Interviewer: The target is the flagellar export chaperone FliS from Acidobacteriota: MNAYAKSADAYLTQRIMSASPEQQAALIMEAGQRHLGRSIQALNRNDISGAATSLTRVLDAITEATLRLNYEDGGELVENLEKLYDWWTRELVAAGHLKDAKRLAVVAEQMGDIRQAWEQFHEKKTGAVQGAEPSFGNQVI

The starting nanobody is: QLQLVESGGGLVQAGGSMRLSCAASRNVDLLFVGWHRQAPGKQRELVAKIYDTLTIYADSVKGRFTISRDNTKNTVYLQMNSLKVEDTAVYYCAAGTPDSPGSYWGQGTQVTVSS

The predicted pose of the binder on its target:
């Protein structure tokens, strides 16, 4: 194993441990979105047990995202995100019971939207904080 | 029944600016509002969305377009700056409610950017 591969692994580990709340939220959304895609694929091939297993992991991801909102000072955004995550939970349970892949796909799209929103928010915040100093941008320089 | 009406489209020179508006027919609790576009022969693509105060932009419009919402007027705006010929498309306003996410679309407004 070369030194570059070890450096990349150490860099990824440090990034996760130092992730901001919005970066952590984006990572949780990514995991949830991935499991929801697996659930939909399982339904499309009539693998009901696999769909239910994957859906359980989506619900776990949403629970984790919700708990992390409780660590932050409240605001209108946090209240609205709590409402959205609660709606996702209820929708996933209902659509999962009905085996409605189309309704699951709507939630998957919204999870992707929230993931991107947190990533873009972080990019904007980091750029503003580093405005007076040289920045490395997309890991260049 | 919720109706979305786009306005503000038209012809503009490359490098110019334009502001699109999307008005909702009544005051309802909207989960999100956003703009999509469809260029001739292309699939419809996301341009920008707003979930309360969280915003999302397509990579192709970041830094040039700004979405904003005026909740007191049930209106969402798309400010488009530094327009390019590639921005030519029919722009659609879309909105969702908690019970029907993604169920409401406007009829579209044409934006044409000339070189």
């Amino acid at each position: 194993m070369n030194a570059y591969a070890k450096s990349a692994d150490a860099y990824l580990t440090q990034r996760i441990m130092s992730a901001s709340p919005e970066q952590q939220a984006a990572l949780i959304m990514e995991a949830g979105q991935r499991h929801l895609g697996r659930s939909i694929q399982a339904l499309n091939r009539n693998d009901i047990s696999g769909a239910a297993t994957s859906l359980t992991r989506v619900l776990d991801a949403i629970t984790e995202a919700t708990l992390r909102l409780n660590y932050e000072d409240g605001g209108e955004l946090v209240e609205n995100l709590e409402k959205l995550y609660d709606w996702w939970t209820r929708e996933l349970v209902a659509a999962g019971h009905l085996k409605d892949a189309k309704r699951l796909a709507v939630v998957a799209e919204q999870m992707g939207d929230i993931r991107q929103a947190w990533e873009q928010f972080h990019e904007k915040k980091t750029g503003a904080v580093q405005g007076a100093e040289p920045s490395f941008g997309n890991q260049v320089i | 029944q919720l109706q979305l009406v786009e306005s503000g489209g038209g012809l503009v020179q490359a490098g110019g600016s334009m502001r699109l508006s999307c008005a909702a027919s009544r005051n309802v609790d909207l989960l999100f509002v956003g703009w999509h576009r469809q260029a001739p022969g292309k699939q419809r693509e996301l341009v920008a969305k707003i979930y309360d105060t969280l915003t999302i932009y397509a990579d192709s419009v970041k830094g040039r377009f700004t979405i904003s919402r005026d909740n007191t007027k049930n209106t969402v705006y798309l400010q488009m700056n530094s327009l390019k010929v590639e921005d030519t498309a029919v722009y659609y306003c879309a909105a969702g409610t908690p019970d029907s996410p993604g169920s409401y679309w406007g009829q579209g407004t044409q934006v044409t950017v000339s070189s």

Designer: Every structure and binding outcome discussed here is a computational prediction, not a measurement.

Interviewer: Numbering each chain sequentially, the first variant makes L31S and P98G in the binder. What happens?

Designer: Leu31 in CDR1 rests against target Leu84, while Pro98 in CDR3 makes a backbone hydrogen bond to target Trp87. Predicted binding is greatly reduced from the starting reference. No reliable placement emerges, and neither substitution can be singled out.

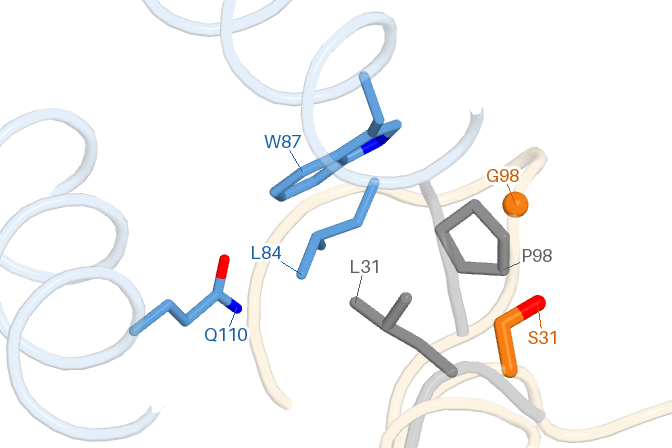
L31S and P98G near target Leu84, Trp87 and Gln110, with old side chains gray, new ones orange and target residues blue. Each close-up shows one of several predicted models, with close polar atoms joined by dashes; the discussion ignores those that don't recur across predictions.

Interviewer: What about I56R with D99W?

Designer: Binder Ile56 in CDR2 lies against target Asp113, Gln116 and Ala117; binder Asp99 in CDR3 has no stable contact. The calculation strongly disfavors the pair and finds no convincing pose. Arginine may fit poorly there, but tryptophan could also be responsible.

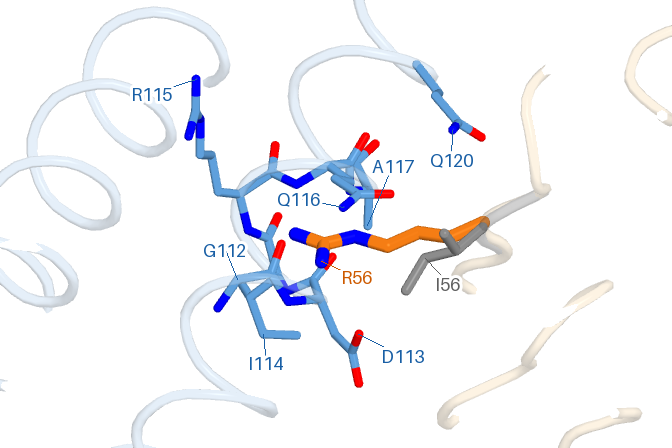
I56R overlaid on the earlier pose, near target Asp113, Gln116 and Ala117.

Interviewer: And T53V with G96N?

Designer: Binder Thr53 in CDR2 grazes target Leu77, and binder Gly96 in CDR3 has no steady partner. The modelled interaction gets stronger, making this the reference. Val53 now packs against Leu77, plausibly because a methyl suits leucine better than a hydroxyl does, and Asn96 brushes target Glu109 and Gln110. Other CDR1 and CDR3 contacts rearrange too, so the credit is uncertain.

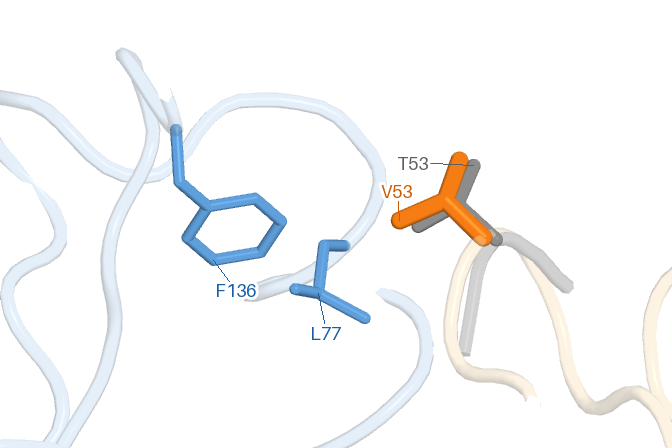
T53V with target Leu77 and Phe136.

Interviewer: How do F32H and D52M fare?

Designer: Binder Phe32 in CDR1 contacts target Leu84, Gln110, Asp113 and Ile114. Binder Asp52 in CDR2 touches target Leu77 and hydrogen-bonds to Asn80, close to the similarly charged Glu76. Replacing both is predicted to be very damaging. Without a trustworthy pose, the contacts cannot say why.

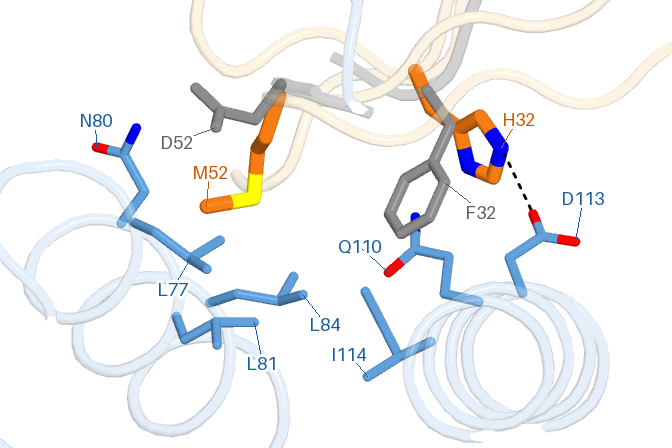
F32H and D52M among target Leu77, Asn80, Leu84 and Ile114.

Interviewer: What do Y57N and T97V do?

Designer: Binder Tyr57 in CDR2 hydrogen-bonds through its backbone to target Gln120, while binder Thr97 in CDR3 makes no lasting contact. Predicted binding is essentially unchanged, and the reference stays. Asn57 keeps the bond, presumably because it needs no particular side chain, and Val97 finds no partner.

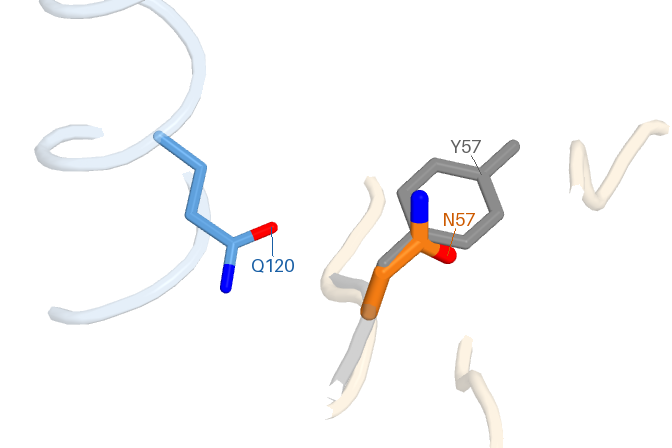
Y57N beside target Gln120.

Interviewer: And V28I with N96G?

Designer: Binder Val28 in CDR1 has no stable contact, and Asn96 only skims target Glu109 and Gln110. The pair is predicted to be tolerated but is not carried forward. Neither new residue engages the target. Since glycine returns at no apparent cost, T53V probably explains the earlier gain.

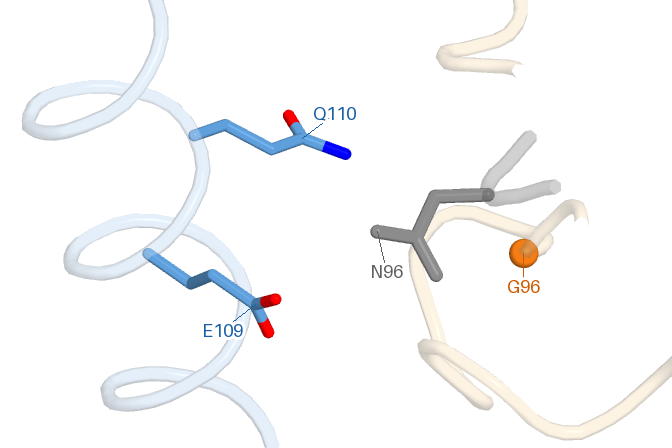
N96G near target Glu109 and Gln110.

Interviewer: What about F32V alone?

Designer: This removes the binder's ring from target Leu84, Gln110, Asp113 and Ile114. Predicted affinity is about the same, and the reference keeps Phe32. Valine only grazes Leu84 and Gln110, but the nanobody adopts a different pose, which may compensate.

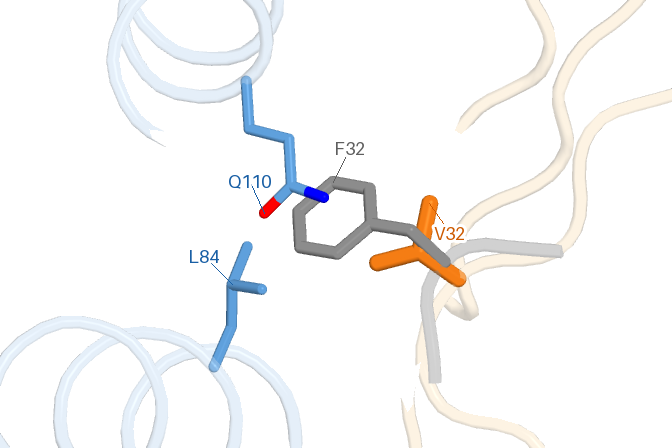
F32V near target Leu84 and Gln110, with the old binder overlaid on the new pose.

Interviewer: What does K49H do?

Designer: Binder Lys49 in CDR2 forms salt bridges with target Glu109 and Asp113. The modelled interaction gets much weaker. Histidine touches Glu109 and hydrogen-bonds to Asp113, but both bridges vanish, probably because it is shorter and mostly uncharged. The pose shifts, and binder framework Lys62 loses its bridge to target Glu123.

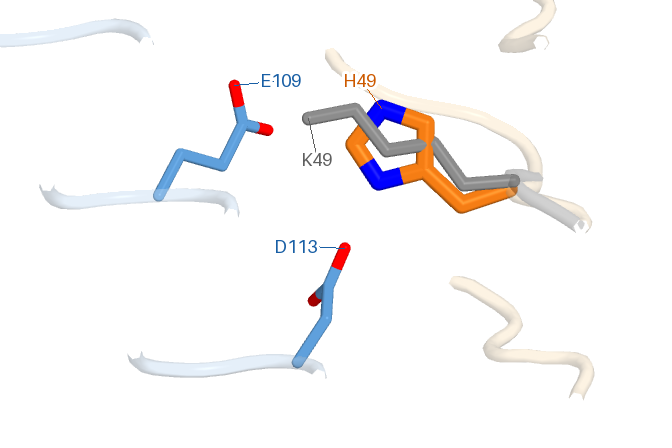
K49H near target Glu109 and Asp113, with the old binder overlaid on the new pose.

Interviewer: How about I56S with D99Y?

Designer: Binder Ile56 covers target Asp113, Gln116 and Ala117, whereas binder Asp99 has no steady partner. Predicted affinity is lower. Ser56 retains only Gln116, Tyr99 reaches target Trp87, and binder Leu30 leaves target Lys83. Lost packing at position 56 is a plausible cause, though it is not isolated.

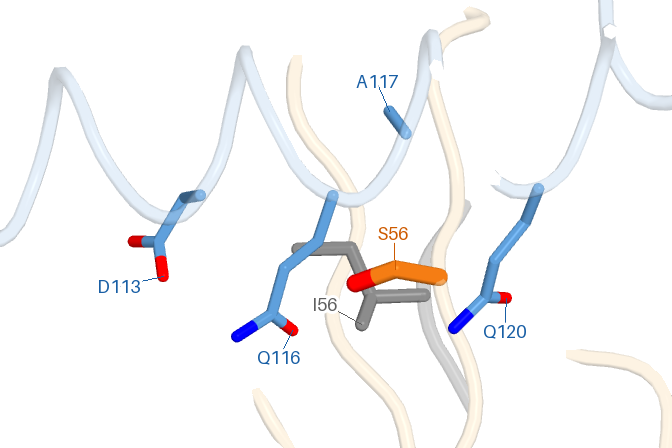
I56S with target Asp113, Gln116 and Ala117.

Interviewer: And V28S with Y51F?

Designer: Binder Val28 makes no lasting contact. Binder Tyr51 in CDR2 lies against target Asn80 and Leu84, hydrogen-bonding to the Asn80 backbone. Predicted binding is improved, and both substitutions enter the reference. Ser28 stays unengaged, while Phe51 gives up the bond and adds target Ile114, suggesting that this largely nonpolar patch prefers a ring without a hydroxyl. Binder Asp29 also gains a salt bridge to target Lys83, and binder Asn96 a hydrogen bond to target Gln110, so either substitution might act indirectly.

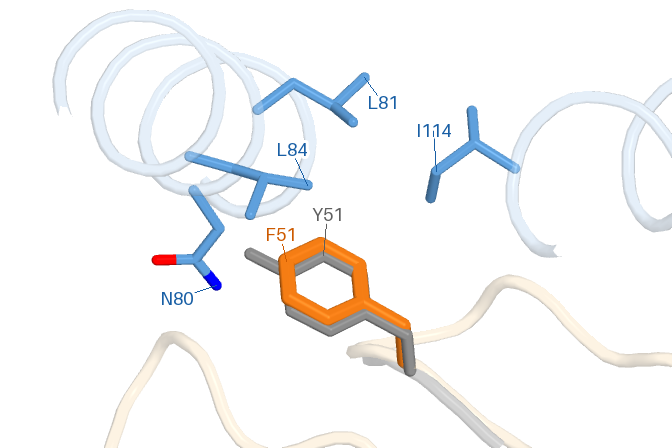
Y51F among target Asn80, Leu81, Leu84 and Ile114.

Interviewer: What happens with N96W?

Designer: It replaces the binder asparagine now bonded to target Gln110. The calculation favors it, and it becomes the reference. Trp96 spans target Leu84, Trp87 and Gln110, probably burying surface that asparagine and glycine cannot reach. The pose shifts: binder Leu31 takes over from Leu30 against target Leu84, and binder Phe51 from Val53 against target Leu77.

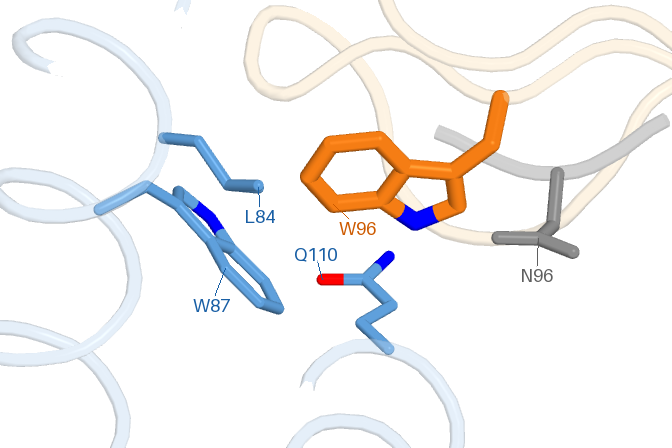
N96W with target Leu84, Trp87 and Gln110.

Interviewer: And K49H in this background?

Designer: Binder Lys49 still pairs with target Glu109 and Asp113. Predicted binding is reduced. Histidine now merely brushes Asp113, again suggesting that this acidic patch needs a long, positively charged side chain.

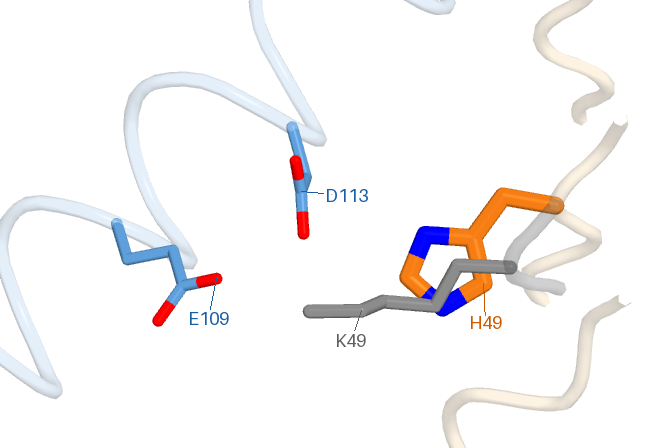
K49H beside target Glu109 and Asp113.

Interviewer: What about L54N with I56T?

Designer: Binder Leu54 in CDR2 nestles against target Leu77, Ala117 and Trp118, and binder Ile56 against target Asp113, Gln116 and Ala117. Predicted affinity is far lower. Asn54 keeps Ala117 and hydrogen-bonds to target Gln120, while Thr56 scarcely reaches Gln116. The pose moves, separating binder Phe51 from target Leu84. The polar pair apparently cannot replace the lost hydrophobic packing.

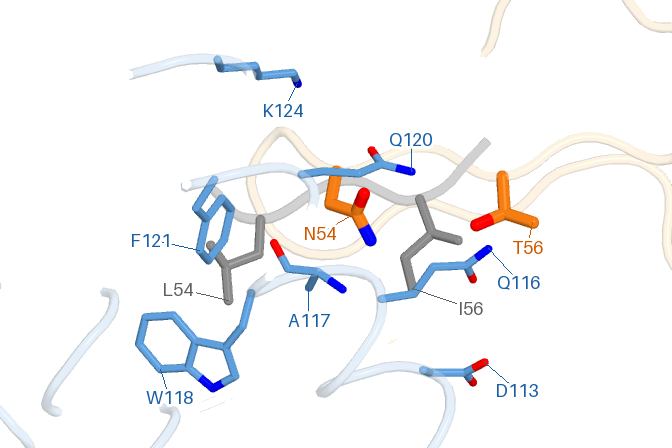
L54N and I56T near target Asp113, Gln116, Ala117, Trp118 and Gln120.

Interviewer: How do D29S and L54I fare?

Designer: Binder Asp29 in CDR1 bridges to target Lys83, and binder Leu54 touches target Leu77, Ala117 and Trp118. The modelled interaction gets weaker. Ser29 loses the bridge, and Ile54 loses Trp118, perhaps because it branches differently. Either loss could matter.

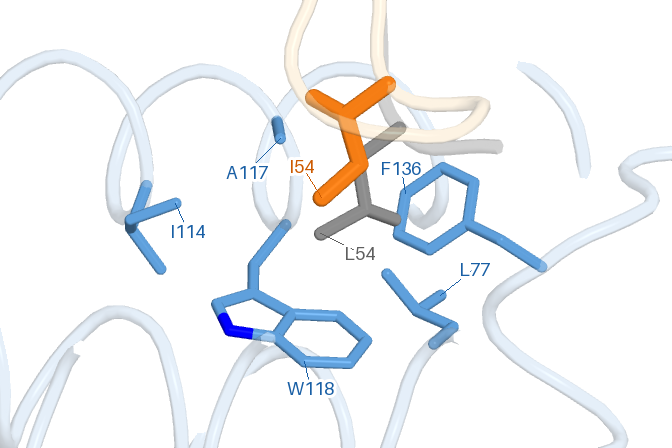
L54I among target Leu77, Ala117 and Trp118.

Interviewer: And D52S?

Designer: Binder Asp52 touches target Leu77 and bonds to Asn80, near the negative Glu76. The substitution is predicted to be tolerated, leaving the reference as it is. Serine keeps Leu77 and hydrogen-bonds to Glu76, as does binder Asn71. These bonds and the relief of repulsion may offset losing the Asn80 bond.

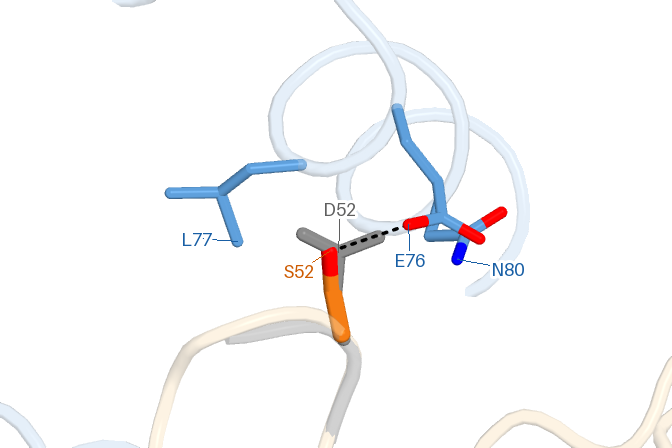
D52S with target Glu76, Leu77 and Asn80.

Interviewer: What do K49N and D52Q do?

Designer: Binder Lys49 bridges to target Glu109 and Asp113, while binder Asp52 sits by target Glu76, Leu77 and Asn80. This variant is heavily disfavored by the calculation. Asn49 manages only a hydrogen bond to Asp113; Gln52 bonds to Glu76 and packs against it and Leu77. Given the K49H results, the missing positive charge is the likelier cause.

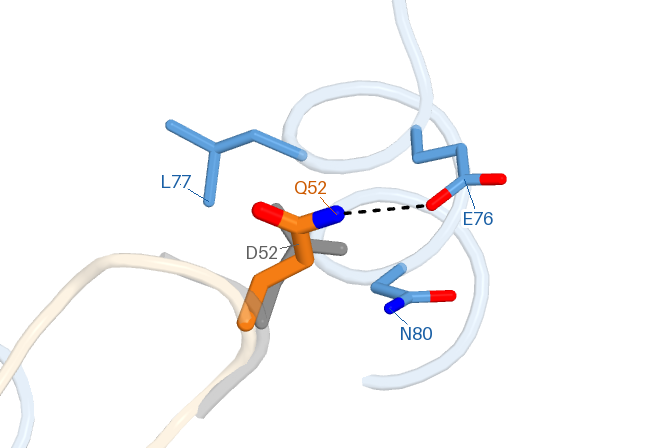
D52Q near target Glu76, Leu77 and Asn80.

Interviewer: Which design is best overall?

Designer: The one carrying V28S, Y51F, T53V and G96W, the last reached by way of asparagine. Its modelled interface is confident, and predicted binding is greatly improved over the start. Its sequence is: QLQLVESGGGLVQAGGSMRLSCAASRNSDLLFVGWHRQAPGKQRELVAKIFDVLTIYADSVKGRFTISRDNTKNTVYLQMNSLKVEDTAVYYCAAWTPDSPGSYWGQGTQVTVSS

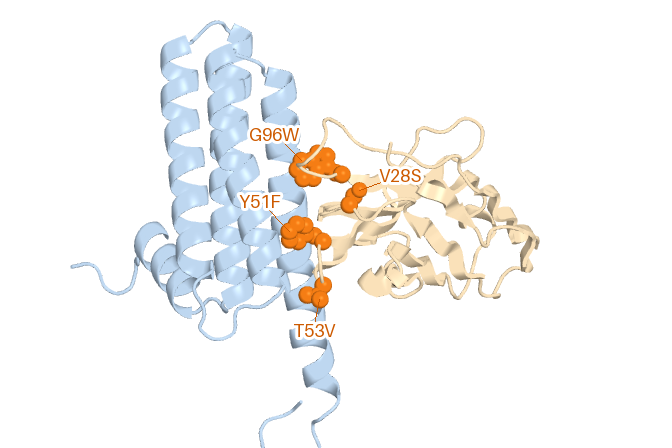
The final complex, with the target pale blue, the binder pale orange and side chains that differ from the start as orange spheres.

Interviewer: So what does this target want from a binder?

Designer: The predictions favor hydrophobic coverage of its helices, with complementary charges alongside. That means phenylalanine at binder position 51 against target Leu77, Leu81, Leu84 and Ile114, tryptophan at 96 against target Leu84 and Trp87, and lysine at 49 facing target Glu109 and Asp113. They also favor keeping binder Leu54 and Ile56 around target Ala117, and perhaps binder Asp29 opposite target Lys83, although that evidence comes from paired substitutions.

There is latitude at binder positions 28, 57 and 97, and for serine at 52 or, with a changed pose, valine at 32. The calculations argue against removing the charge at 49, putting polar side chains at 54 and 56, or combining L31S with P98G or F32H with D52M.